# Fitting a minibinder to ferric enterobactin esterase

This site asks a binder to cover exposed aromatic and aliphatic side chains while accommodating the charged groups around them. Burying the hydrophobic surface can pay, but burying a charge without a partner is costly. The target is ferric enterobactin esterase from Serratia rubidaea, and the binder has 63 residues.

Target sequence: MHILPAARQGAAVSAQSTVAAGTVSRWLQAETAGQPAWWRQIAQRGTPVVEEHDRQQVRFTWLWRDPHGDERRSPIRRVYLDINGVTDHHSTEPSTLQRLAGTDIWHGSFLLPRDWRGSYSLIPVQDAQLPPLFSADRAQCRQQQRTWWISLFPLAIADPLNPYPAASTRIGQPLSLAQGRTPPISAPG

Starting binder: MDEEMRELIEKFYRFLRNSGDDEEIMDLLDEFRRRFDEPAGMSDEELLDFLWDNIIDLLREED

Computed backbone of the complex, before any changes:
Amino acid sequence: MHILPAARQGAAVSAQSTVAAGTVSRWLQAETAGQPAWWRQIAQRGTPVVEEHDRQQVRFTWLWRDPHGDERRSPIRRVYLDINGVTDHHSTEPSTLQRLAGTDIWHGSFLLPRDWRGSYSLIPVQDAQLPPLFSADRAQCRQQQRTWWISLFPLAIADPLNPYPAASTRIGQPLSLAQGRTPPISAPG
Amino acid sequence: MDEEMRELIEKFYRFLRNSGDDEEIMDLLDEFRRRFDEPAGMSDEELLDFLWDNIIDLLREED
């Protein structure tokens, strides 16, 4: 479950009634999605990509390029998206990106205010870092959650396609910055 | 947060990341109880939850 204040899932269908495109990033609907030229365009825009939604909100779409390729080649099983102030570390079901089938694209979207600004990291994981079977006992479940999350934090990365220099926390975890205003294509500051 | 406590929480995080030995973890909880008033009154589970929330805050805090 997402923590987003804008829980307006199922946003209004356009007057054409055929626009499933209005609910998914236009970048993901391109037949070229995942091809090298498509990724070059994404890199020029910077991630997360920002698309208009309404007067108050925009759609942020996080995109991560799997360096191993599609699901037949890649050992990556999940990519957690950890957005400060938005996602929840107390959940047994933290926010994840989804693979676009048959491609090297991992993606995830949130609707956030136009002036929103925040930090985030990505955590690509393989089989060994998948969550355990959580106990029905509350105390044991909490212990399992803490142990599991601690195993994930060293795997966190800054977003390779984010246009801003990565920040780091006091304990050295890399962070990327996202904001509703589109940064210039040239070097941000 | 008190800088002395912050430094001990950072040590706790690095210890957990590298070790995971339950006995050593319990020794660190007792150190928290000895050095600070608020932890001194907490059960093991209360203190673990307290420390967890503070570790999360440190992991999100830009330096």

All structures and binding changes here are computed by a model, not measured.

Binder helices 1 and 4 meet the target's hydrophobic W149, I150, F153 and I171. Binder acids pair with target R142, R146 and R170, and the binder's tail runs alongside target A167 and S168. Each mutant is made from, and compared with, the best design so far, called the incumbent.

## L59A

Under L59A, predicted binding is essentially unaffected. Binder L59, in helix 4, rests against target F153, I171 and Q173, and alanine still reaches them. Binder W52 loses touch with target W149 and F153, while binder I55 picks up target I150. The starting design remains the incumbent.

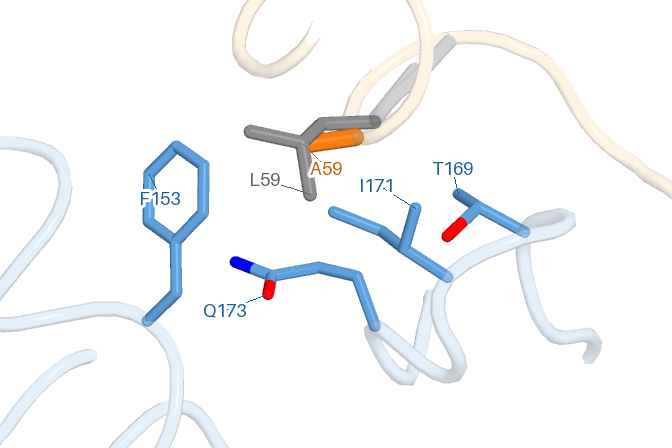
L59A beside target F153, I171 and Q173, with the old side chain gray, the new one orange and target residues blue. Only one of the repeated predictions is pictured each time, with dashes for its possible hydrogen bonds; the text goes by what most predictions agree on, which may be fewer bonds.

## E61Q

The predicted verdict on E61Q is an equivalent binder. E61, in the binder's tail, only grazes target S168, T169 and R170. Glutamine removes the charge and forms a backbone-to-backbone hydrogen bond with R170, but this brings no clear benefit and the change is dropped.

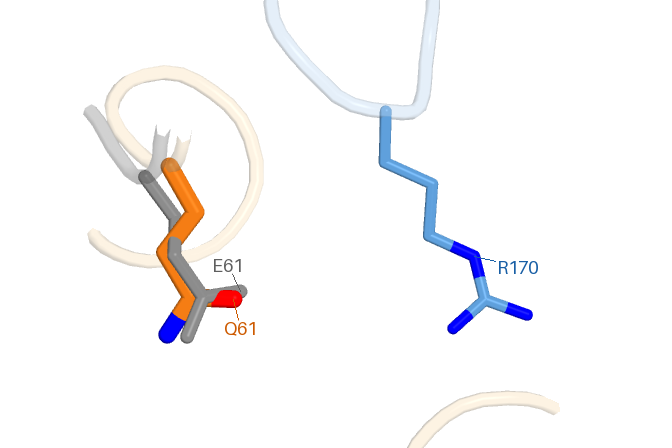
E61Q with target R170.

## E10W/Y13L

Once E10W/Y13L is in the sequence, expected affinity is lower. In binder helix 1, E10 forms a salt bridge with target R170 and touches I171, while Y13 lies against target F153 and I171. The mutant cannot be placed reliably and is discarded. Losing the acid, adding bulk or removing the tyrosine ring could each be responsible.

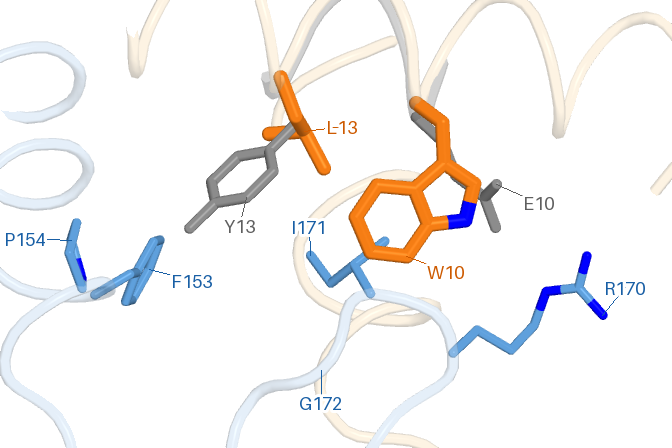
E10W/Y13L laid onto the earlier design's pose, near target F153, R170 and I171.

## R6K/D63V

In a word, the prediction for R6K/D63V is better. Lysine in binder helix 1 touches target R170, as arginine does. At the binder's end, valine keeps the aspartate's backbone hydrogen bond to target S168 and its R170 contact, and also nestles against S168 and T169. That closer fit may help, though neither change is tested alone. This mutant becomes the incumbent.

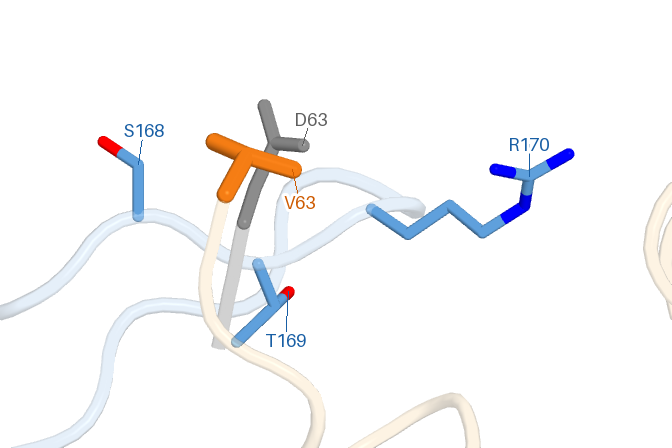
D63V with target S168, T169 and R170.

## R60F

Checked in silico, R60F looks like a large upgrade. Binder R60, late in helix 4, makes a salt bridge with target D82 and a hydrogen bond with N84. Phenylalanine gives up both and settles against target D82, I83, N84, S119 and L175. A rigid ring covering this partly hydrophobic surface apparently outweighs the polar bonds of a flexible arginine. R60F is carried forward.

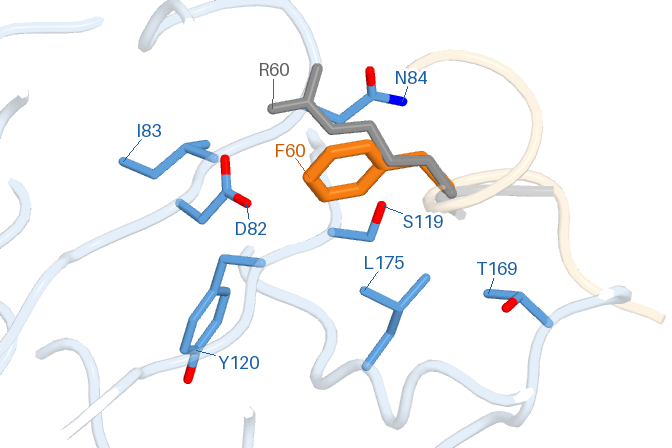
R60F among target D82, I83, N84, S119 and L175.

## E45Q/L58I

The E45Q/L58I form is predicted to grip the target far less tightly. In the incumbent's helix 4, E45 only brushes target A139, and L58 touches target I171. The mutant has no dependable pose and is set aside. Removing an acid near target arginines or putting a beta-branched residue in a helix could hurt, but their effects cannot be separated.

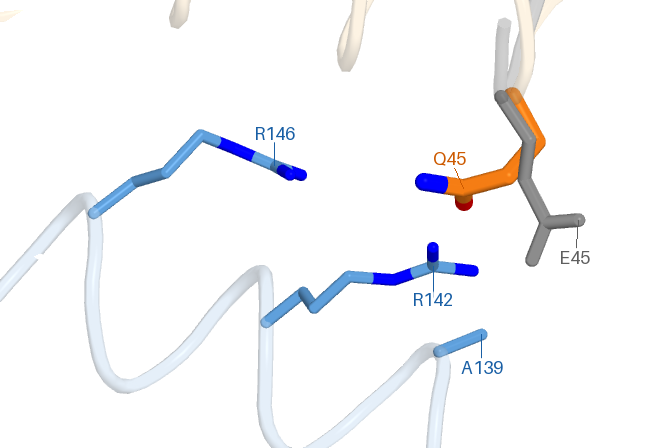
E45Q near target A139, R142 and R146.

## L59A on the current incumbent

Under L59A, predicted binding is this time much worse. Alanine keeps the leucine's contacts with target F153 and I171 and its backbone hydrogen bond to T169, but loses Q173. Binder Y13 also leaves target F153, and gains elsewhere, including a salt bridge from binder D53 to target R146, do not compensate. With R6K/R60F/D63V present, the interface seems to depend more on a long side chain here, so leucine stays.

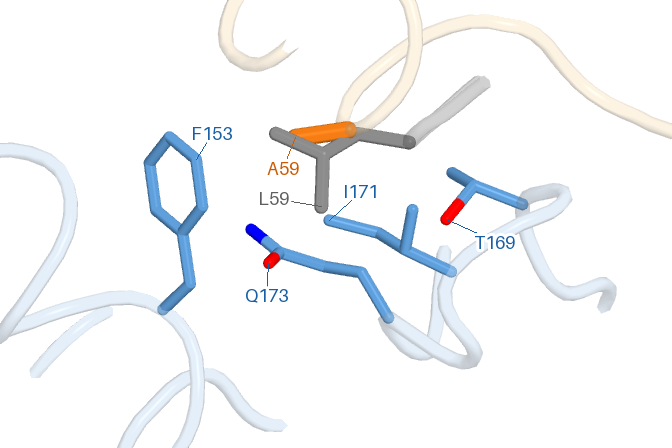
L59A with target F153, T169, I171 and Q173.

## L48A

For L48A, the computed verdict is an equivalent binder. Binder L48, in helix 4, leans on target R146, which alanine scarcely reaches. That contact appears dispensable, and the incumbent stands.

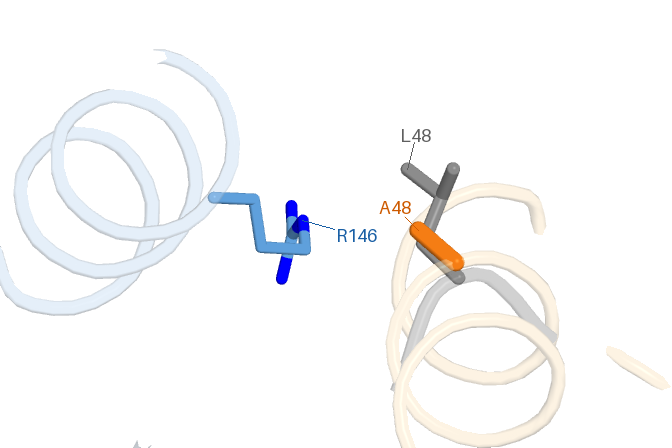
L48A beside target R146.

## Y13F

With Y13F in the sequence, expected affinity is about the same. Phenylalanine in binder helix 1 covers target I150, F153 and I171 just as tyrosine does, suggesting that the hydroxyl adds little on this nonpolar surface. Y13 is retained.

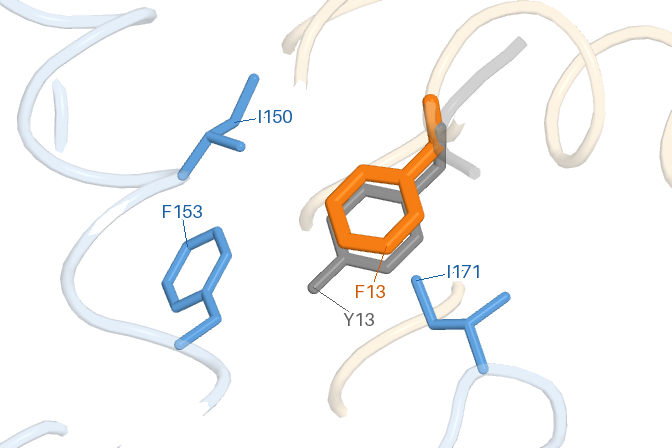
Y13F against target I150, F153 and I171.

## L58H

The prediction for L58H sums up as neutral. The pose shifts, and binder residue 58 trades target I171 for R170. Binder E3, K6 and E10 lose contacts with R170, while binder L59 gains a backbone hydrogen bond to it and binder F60 reaches target F153. These exchanges seem to cancel, and the change is not adopted.

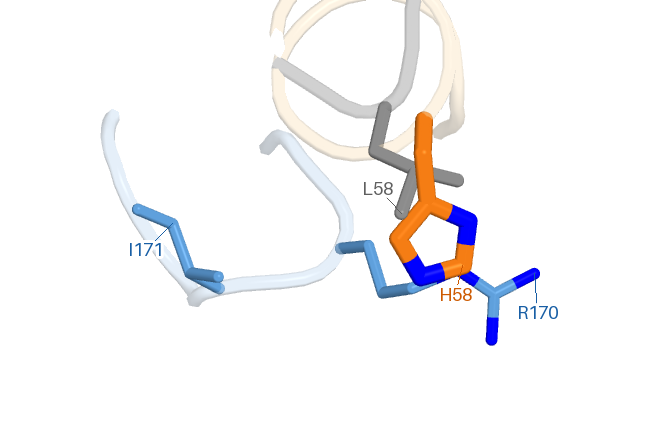
L58H with target R170 and I171.

## E61W

In the model, E61W looks like a downgrade. In the incumbent, binder E61 shares a backbone hydrogen bond with target R170. Tryptophan instead lies against target N84 in a shifted pose, where binder I56 loses target H89 and binder L59 loses target F153 and Q173. New contacts at the target's N-terminus apparently cannot repay this disruption, so E61 stays.

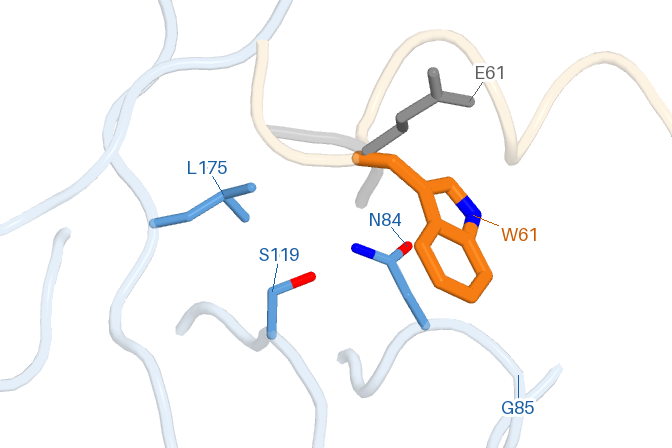
E61W near target N84, S119 and L175, with the old binder laid onto the new pose.

## E61D

The E61D form is expected to hold the target less tightly. Aspartate keeps the charge but loses the backbone bond to target R170, and neighboring binder F60 slips off target S119 and L175. Since glutamine is tolerated earlier, side-chain length and shape may matter more than charge in seating the tail. The incumbent is unchanged.

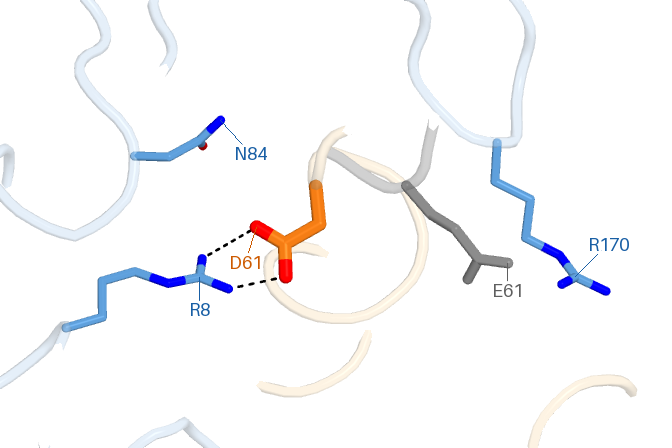
E61D with target R8, N84 and R170.

## W52R

Under W52R, predicted binding is far worse. Binder W52, in helix 4, sits among target H89, R146, W149, I150 and F153. With arginine, the model finds no convincing arrangement of the complex. The likely cause is replacing an aromatic ring with a positive charge in a largely hydrophobic patch beside target R146. The mutant is discarded.

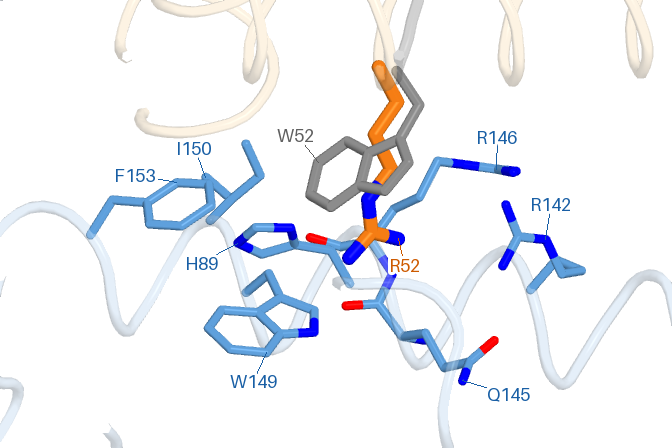
W52R laid onto the earlier design's pose, among target H89, R146, W149, I150 and F153.

## I56H/E61Q

The predicted verdict on I56H/E61Q is an impaired binder. In binder helix 4, histidine keeps the isoleucine's contact with target H89 but exchanges F153 for N84. Binder Q61 also meets target N84, losing the backbone bond to R170, and binder L59 leaves target F153 and Q173. The earlier tolerance of E61Q casts suspicion on histidine, but that result comes from a different background. Neither change is kept.

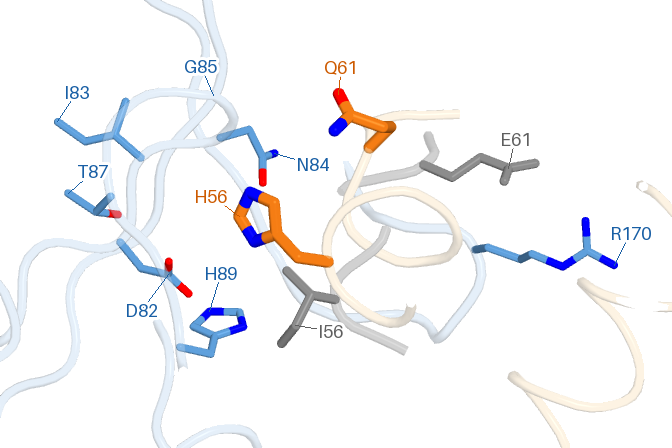
I56H/E61Q near target N84, H89 and R170.

## L59K

Once L59K is in place, expected affinity is roughly unchanged. Lysine preserves the leucine's contacts with target F153, I171 and Q173 and the backbone bond to T169, and adds a salt bridge to target D82. Its long hydrocarbon stem probably substitutes for leucine while its charge finds a partner. With no clear gain, L59 remains.

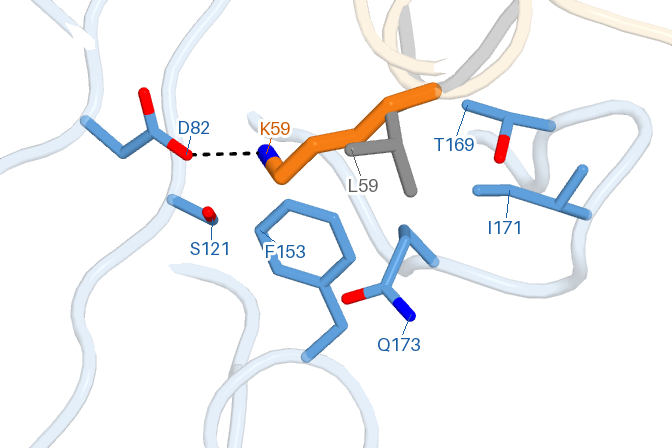
L59K with target D82, F153, I171 and Q173.

## L59D

The prediction for L59D comes down to much worse. Aspartate forms a salt bridge with target R170 in a shifted pose, abandoning the leucine's contacts, and binder F60 loses target D82 and I83. Like alanine on this incumbent, it seems too short, and its charge is poorly suited to hydrophobic neighbors. The change is dropped.

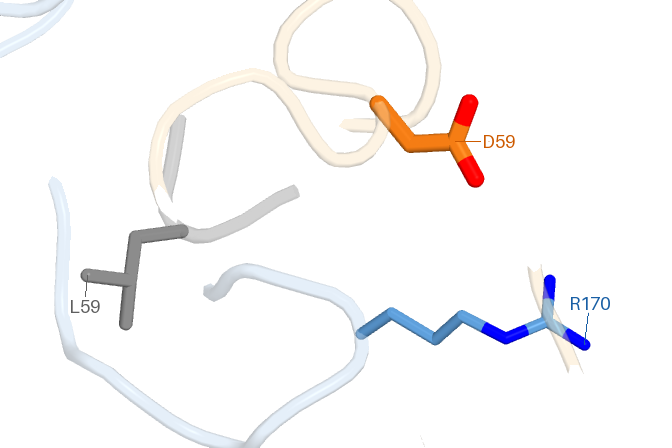
L59D with target R170, the old binder laid onto the new pose.

## W52F

Checked computationally, W52F looks like an upgrade. Phenylalanine keeps the tryptophan's contacts with target H89, R146, W149, I150 and F153. Binder E45 gains a salt bridge to target R146, while binder R17 loses target I150. The smaller ring may fit more comfortably, though the contacts do not settle the reason. This mutant becomes the incumbent.

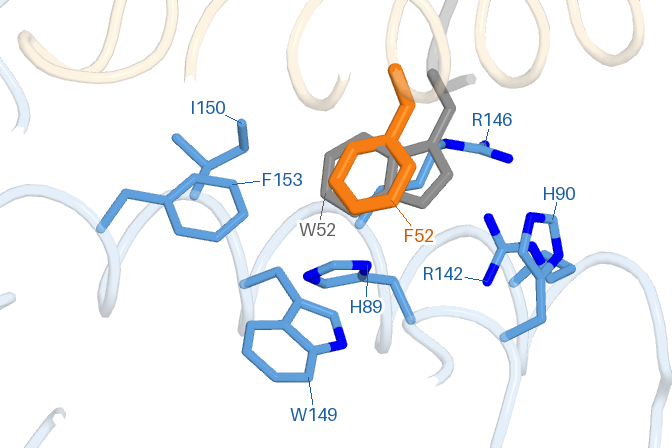
W52F among target H89, R146, W149, I150 and F153.

## What this target wants

The best design is R6K/W52F/R60F/D63V, with a confidently modelled interface and far better predicted binding than the start.

Final binder: MDEEMKELIEKFYRFLRNSGDDEEIMDLLDEFRRRFDEPAGMSDEELLDFLFDNIIDLLFEEV

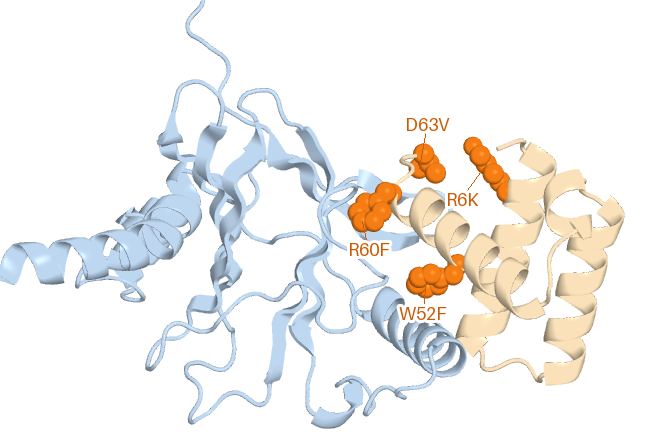
The whole final complex, with the target pale blue, the binder pale orange and side chains that differ from the start as orange spheres.

The predictions favor phenylalanine at two positions in binder helix 4: at 60, over target I83 and L175, and at 52, against target W149, I150 and F153. In this setting, binder position 59 does best with a long side chain, leucine or lysine. The favored design also covers target F153 with binder I56 and Y13, where phenylalanine serves as well as tyrosine.

Around this core, it keeps binder E3 and E10 paired with target R170, and binder E45 and D49 with target R146, although none of these acids is tested alone. Its tail makes backbone hydrogen bonds from binder E61 to target R170 and from binder V63 to target S168, with V63 favored only as a pair with K6.

The predictions disfavor arginine at binder position 52, aspartate or tryptophan at 61, and alanine or aspartate at 59 in the improved background, as well as the pairs E10W/Y13L, E45Q/L58I and I56H/E61Q. A new salt bridge is no assurance of progress, and a change tolerated in one design needs rechecking in the next.